Target, a MerR HTH family regulatory protein from Bacteroidota: MESLEMIPADEFCLHHNIEISFIYSLRDSGLLEVVASEERLFVPIEQLAHLEKLARLHFNLNINLEGLETINHLLDKINEMQHHIVHLSNRLKRYEDMS

Starting binder, a 122-residue nanobody: QVQLQESGGGLVQAGGSLRLSCAASGTTLRYFYNGWYRQAPGKERELVASITTKGSTNYADSVKGRFTISRDNAKNTVYLQMNSLKPEDTAVYYCAVGFRSPSSGDIEIAYWGQGTQVTVSS

The site spans the target's N-terminal loop around Leu4, strand residues including Ile7, Pro8 and Arg40, and a helical surface bearing Glu11, Phe12, Leu14, His15, His16, Leu48 and Glu52. Numbering runs sequentially along each chain, not by an antibody scheme.

All structures and binding effects here are computed, not measured, and may be mistaken. Each round makes its swaps on the incumbent, the best design so far.

## Round 1

Does Y31M+E108R help, hurt or leave binding alone?

Result: It is predicted to hurt badly. In the incumbent, CDR1's Tyr31 nestles among target Ile7, Phe12, His15, His16 and Leu48, hydrogen-bonding to His16 and Glu52. Methionine lacks its ring and hydroxyl, a likely cost. However, CDR3's Glu108 also reverses charge, and the variant cannot be placed reliably on the target.

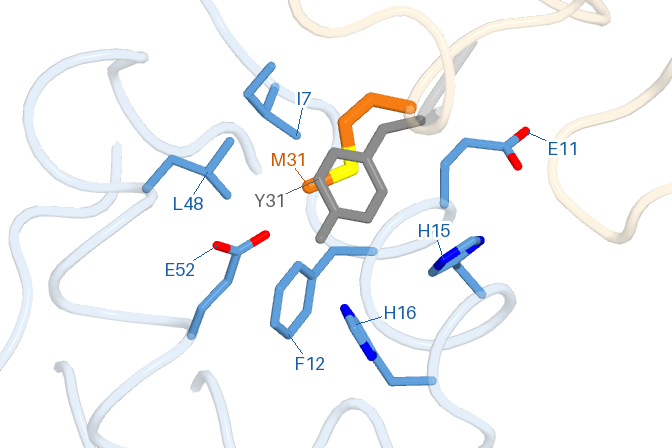
Y31M overlaid on the earlier pose near target His16 and Glu52, with the old side chain gray, the new orange and target residues blue. Each close-up shows one of several predicted models, with close polar atoms joined by dashes; the text counts only contacts that most of the models share.

## Round 2

Is the nanobody a worse binder after E108Q?

Result: No, it is predicted to bind better. Glu108 sits near target Glu2, pairing two negative charges, whereas neutral Gln108 only grazes target Met1. With so little new contact, relief of repulsion is the likely benefit. E108Q is carried forward.

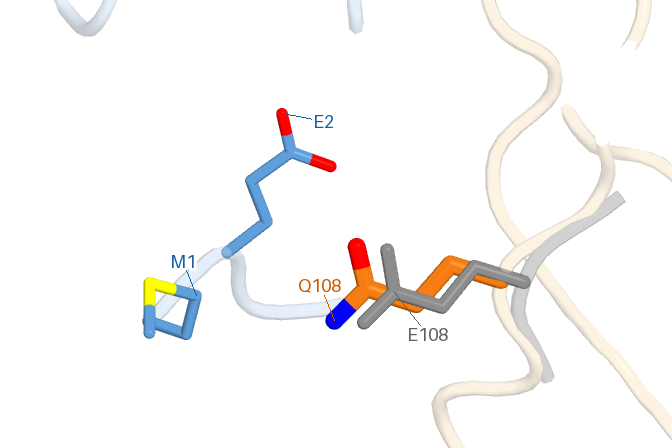
E108Q beside target Met1 and Glu2.

## Round 3

Consider F32P+T53I. Does it raise, lower or preserve binding?

Result: It sharply lowers predicted binding. CDR1's Phe32 rests against target Leu4, Ile7 and Pro8, while CDR2's Thr53 hydrogen-bonds to target Glu11. The swaps remove both an aromatic face and a hydroxyl, and no dependable pose emerges. Either loss could be responsible.

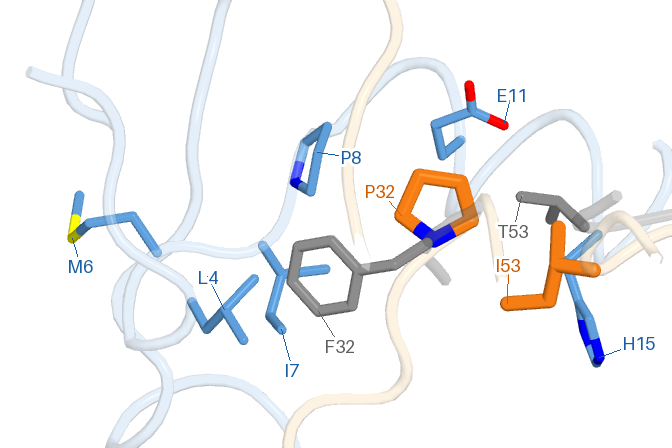
F32P+T53I overlaid on the earlier pose near target Leu4, Ile7, Pro8 and Glu11.

## Round 4

What is the binding consequence of K54T+S101N?

Result: Enhanced binding is predicted. In CDR2, Thr54 leans on target Leu14 as lysine did, while CDR3 position 101 makes no lasting target contact before or after. A compact, uncharged residue may suit the leucine better, though this round cannot separate the swaps. Both join the incumbent.

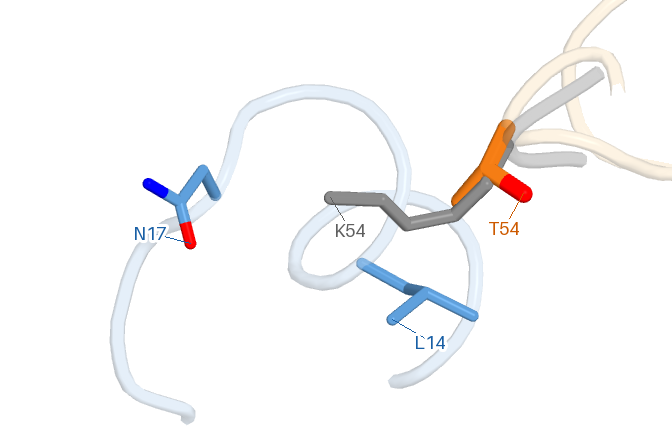
K54T beside target Leu14 and Asn17.

## Round 5

How does Y31V+Y111V rate: helpful, harmful or neutral?

Result: Very harmful to computed binding. Valine is probably too short to fill Tyr31's niche and cannot make its side-chain hydrogen bonds. CDR3's Tyr111, which lies against target Leu4 in the incumbent, loses its ring too. The variant has no trustworthy placement, and the blame cannot be divided.

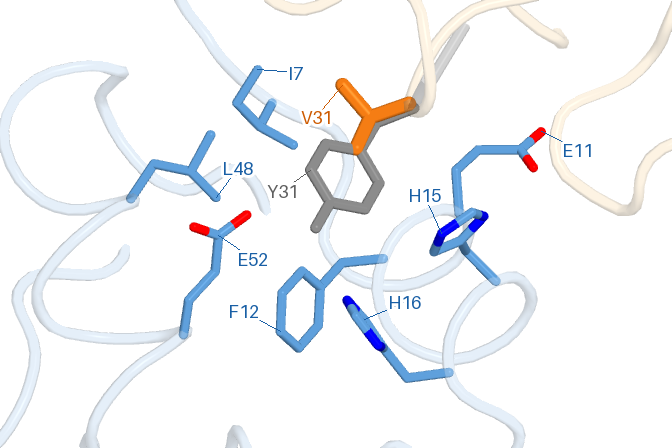
Y31V superimposed on the earlier pose near target Phe12, His16 and Leu48.

## Round 6

Does Y31L+Y111F make a worse binder than the incumbent?

Result: Yes, it is expected to bind far worse. These gentler swaps keep a ring at binder position 111 and hydrophobic bulk at 31, yet yield no convincing complex. Greasiness alone may not satisfy a niche that includes target His16 and Glu52.

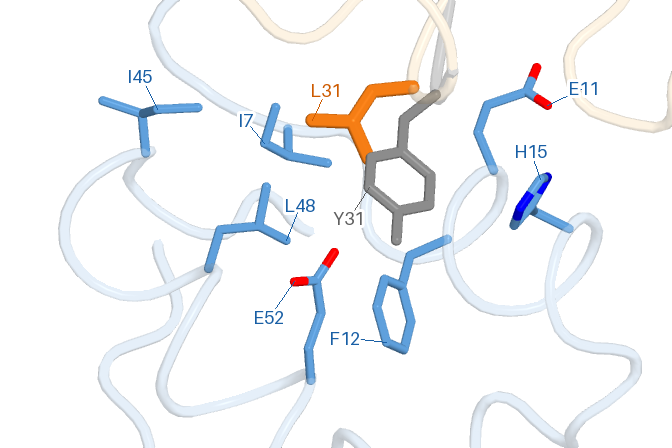
Y31L overlaid on the earlier pose near target Phe12, Leu48 and Glu52.

## Round 7

Consider T54K. Does binding rise, fall or hold?

Result: Predicted binding falls steeply. Thr54 sits against target Leu14, but the restored lysine only brushes Leu14 and His15, and binder Tyr31 stops packing against target His16. The long, charged chain may unsettle the neighbouring fit. Since Asn101 remains, this supports threonine as a contributor in round 4.

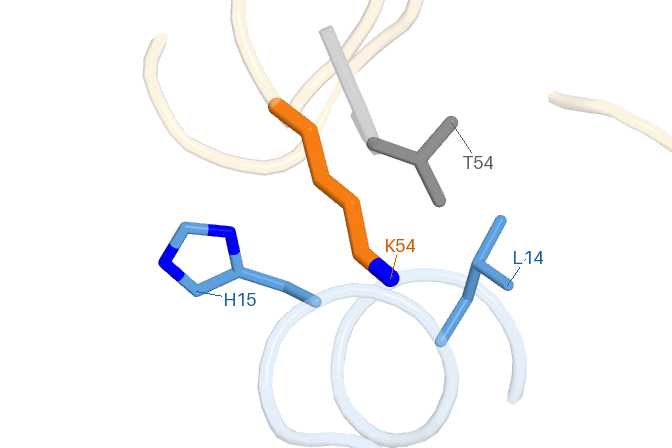
T54K beside target Leu14 and His15.

## Round 8

How would you summarise the effect of F32P+Q108G?

Result: Greatly reduced binding is predicted, with no reliable pose. Gln108 only skims target Glu2, so suspicion falls on losing Phe32's hydrophobic contacts. Proline and glycine could also each disturb their loop's backbone.

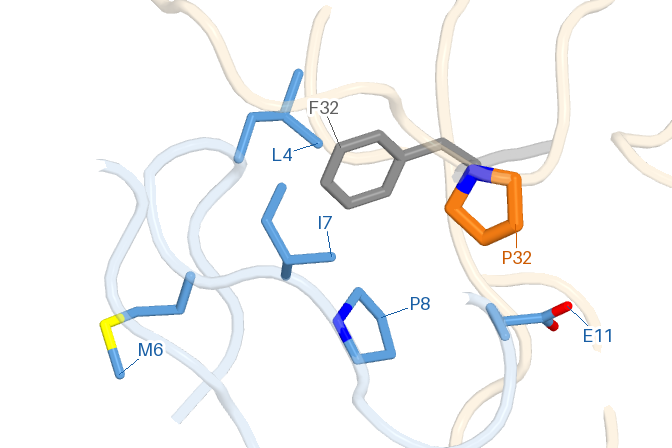
F32P superimposed on the earlier pose near target Leu4, Ile7 and Pro8.

## Round 9

Is T53Y helpful, harmful or neutral?

Result: It is predicted to be very harmful. Thr53 tucks against target Glu11, hydrogen-bonds to it, and makes a backbone hydrogen bond with target His15. The variant's placement is uncertain. Tyrosine carries its hydroxyl much farther out, and round 3's isoleucine has none, suggesting a need for something both small and polar.

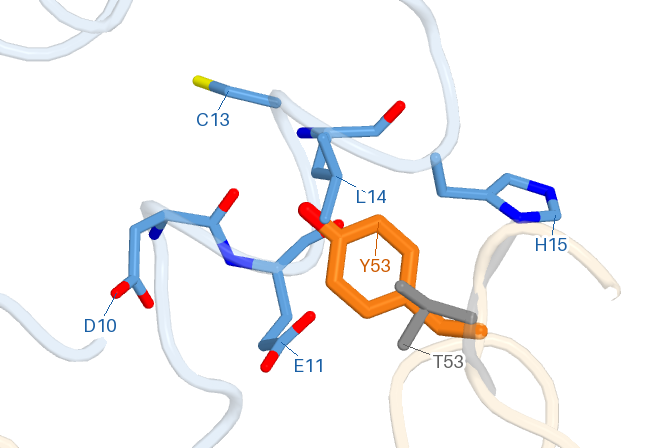
T53Y overlaid on the earlier pose near target Glu11, Leu14 and His15.

## Round 10

Is binding worse after F32L+Q108T?

Result: Yes, modelled binding is far worse. Leucine stays hydrophobic but may not cover target Leu4, Ile7 and Pro8 as Phe32's flat ring does. Without a credible pose, the part played by replacing Gln108 near target Glu2 stays unknown.

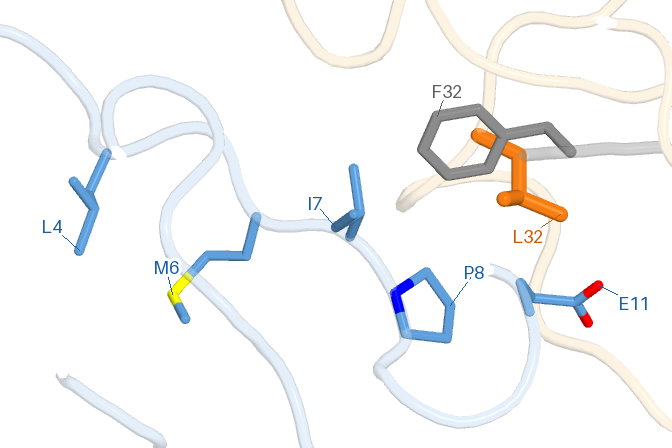
F32L beside target Leu4, Ile7 and Pro8.

## Round 11

Take F32W+Y111I. Does it strengthen, weaken or preserve binding?

Result: It greatly weakens predicted binding. Phe32 and Tyr111 both touch target Leu4, and changing them together leaves the complex unresolved. Tryptophan may be too bulky despite being aromatic, or isoleucine may be a poor substitute for the tyrosine ring.

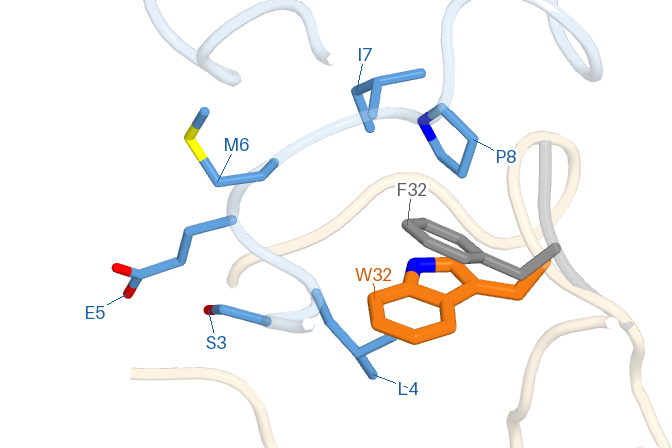
F32W superimposed on the earlier pose near target Leu4, Met6, Ile7 and Pro8.

## Round 12

What does R30Y+T54W mean for binding?

Result: Much weaker binding is expected. CDR1 position 30 still contacts target His15, and binder position 54 still contacts target Leu14, so the contacts do not explain the drop. One or both aromatic replacements may simply fit less well.

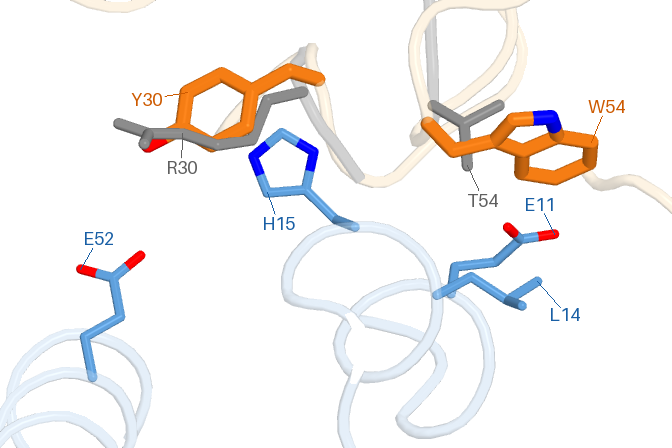
R30Y+T54W beside target Glu11, Leu14, His15 and Glu52.

## Round 13

Does F32I help, hurt or make no difference?

Result: It hurts predicted binding severely. This swap isolates binder position 32 and is enough to leave the pose in doubt. Branched isoleucine probably cannot reproduce the ring's fit against target Leu4, Ile7 and Pro8, so shape seems to matter beyond hydrophobicity.

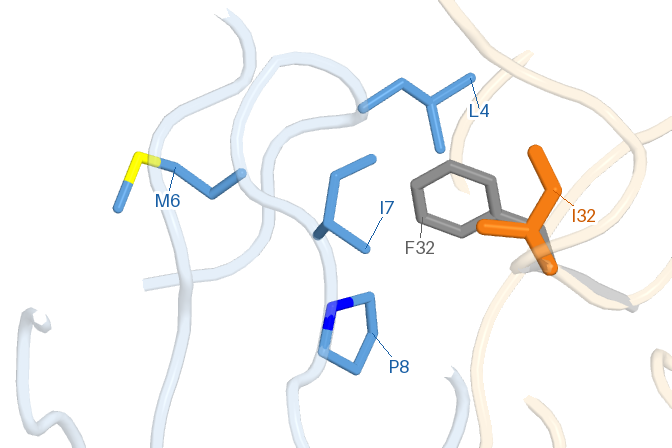
F32I overlaid on the earlier pose near target Leu4, Ile7 and Pro8.

## Round 14

Is the Y31F variant a worse binder than the incumbent?

Result: Yes, it is predicted to bind far worse. Phenylalanine keeps Tyr31's ring and removes only the hydroxyl, yet no dependable complex remains. The hydrogen bonds to target His16 and Glu52 therefore appear central, consistent with the methionine, valine and leucine variants.

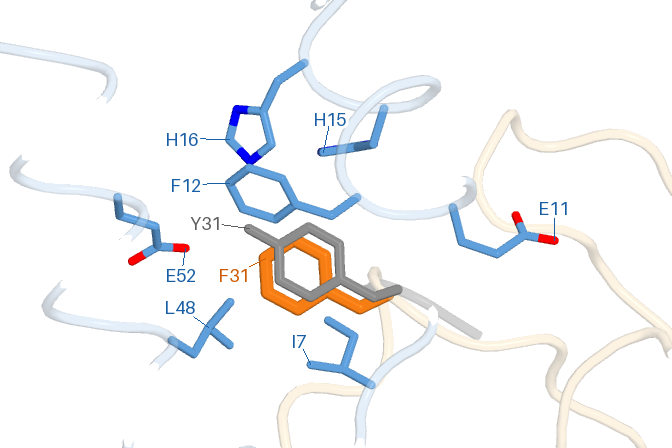
Y31F beside target Phe12, His16 and Glu52.

## Round 15

Consider F32H+A110I. Is binding raised, lowered or preserved?

Result: Computed binding is lowered greatly, and the placement is unreliable. Histidine offers a smaller, more polar ring to the hydrophobic patch under Phe32. CDR3's Ala110 already touches target Leu4, so isoleucine there could add crowding. Neither effect is isolated.

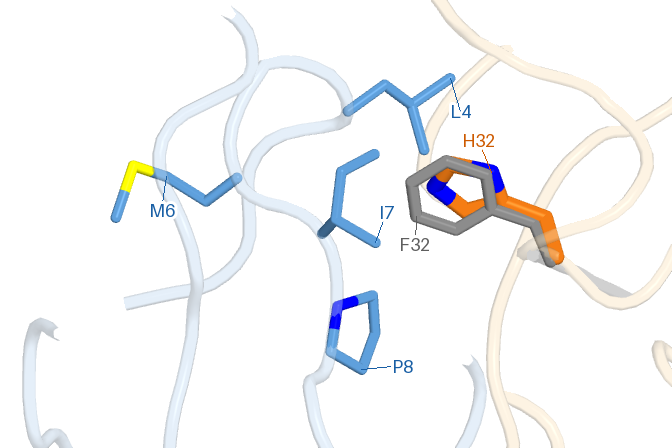
F32H superimposed on the earlier pose near target Leu4, Ile7 and Pro8.

## Round 16

What is the consequence of R100E for binding?

Result: Strongly reduced binding is predicted. In the incumbent, CDR3's Arg100 forms a salt bridge with target Glu11 and a backbone hydrogen bond with target Arg40. Glutamate probably turns the attraction to Glu11 into repulsion, though there is no firm pose to confirm it.

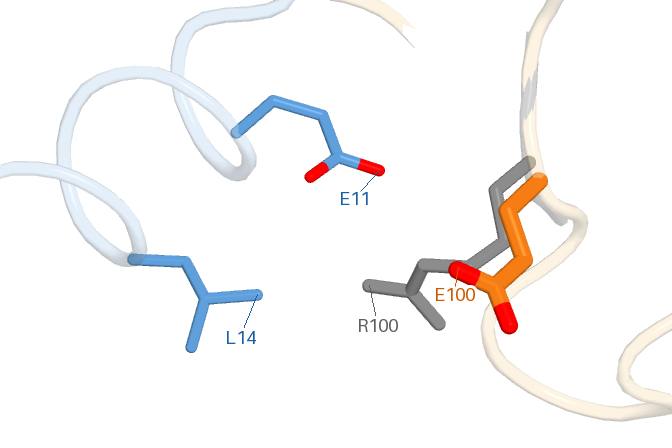
R100E overlaid on the earlier pose near target Glu11 and Leu14.

## Round 17

How does R30K+Q108S rate: helpful, harmful or neutral?

Result: Helpful to predicted binding. Lys30 keeps arginine's contact with target His15, while Ser108 hydrogen-bonds to target Glu2, which glutamine hardly reached. That bond is a plausible source of the gain, although neither swap is tested alone. Both are carried forward.

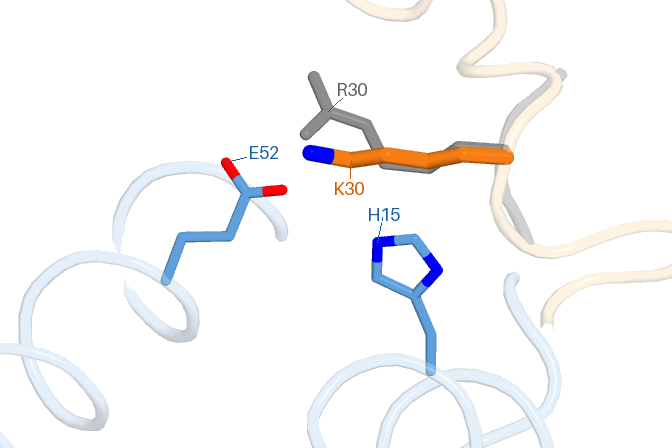
R30K beside target His15 and Glu52.

## Round 18

Does Y31F make this updated incumbent a worse binder?

Result: Yes, it is expected to bind far worse, again without a reliable pose. Lys30 and Ser108 apparently cannot compensate for losing the hydroxyl that links Tyr31 to target His16 and Glu52.

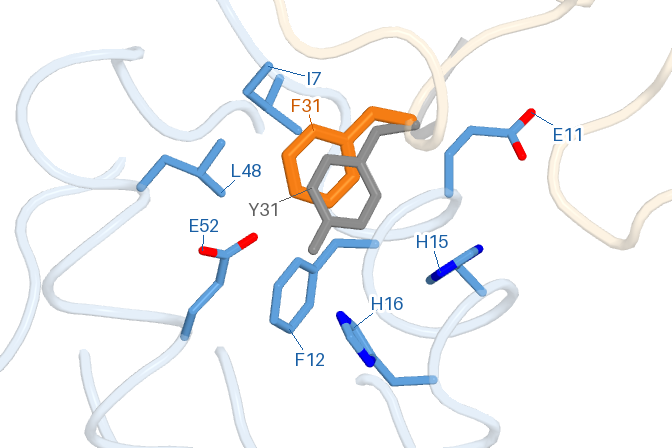
Y31F superimposed on the earlier pose near target His16, Leu48 and Glu52.

## What the target wants

The best design comes from round 17. It carries R30K+K54T+S101N+E108S relative to the start and is predicted to bind far better, with a confidently modelled interface.

Final sequence: QVQLQESGGGLVQAGGSLRLSCAASGTTLKYFYNGWYRQAPGKERELVASITTTGSTNYADSVKGRFTISRDNAKNTVYLQMNSLKPEDTAVYYCAVGFRNPSSGDISIAYWGQGTQVTVSS

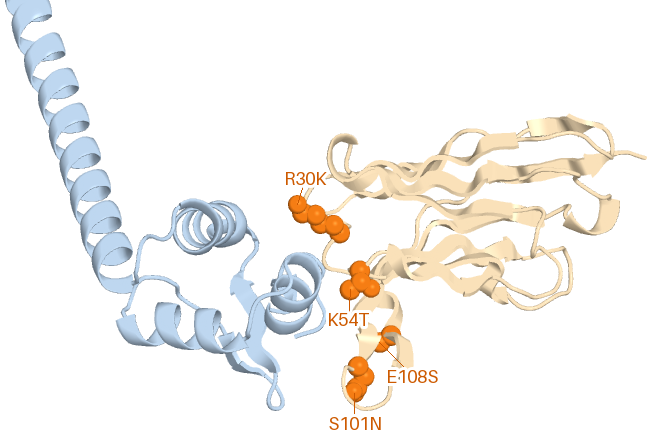
The whole final complex, with the target pale blue, the binder pale orange and side chains that differ from the start as orange spheres.

The predictions favor two aromatic anchors in CDR1: Tyr31, whose hydroxyl reaches target His16 and Glu52, and Phe32, whose ring covers target Leu4, Ile7 and Pro8. Binder Val2, Thr27, Val97, Phe99, Ala110 and Tyr111 also surround target Leu4, though none is tested alone.

Around these anchors, they favor small, polar Thr53 and positive Arg100 facing target Glu11, and compact Thr54 against target Leu14. Binder position 108 does best with a neutral hydrogen-bond donor such as serine near target Glu2, and position 30 accommodates lysine or arginine against target His15.

They disfavor removing Tyr31's hydroxyl, reshaping Phe32, placing long or bulky side chains at binder positions 53 and 54, and putting negative charge at 100 or 108, opposite the target's glutamates.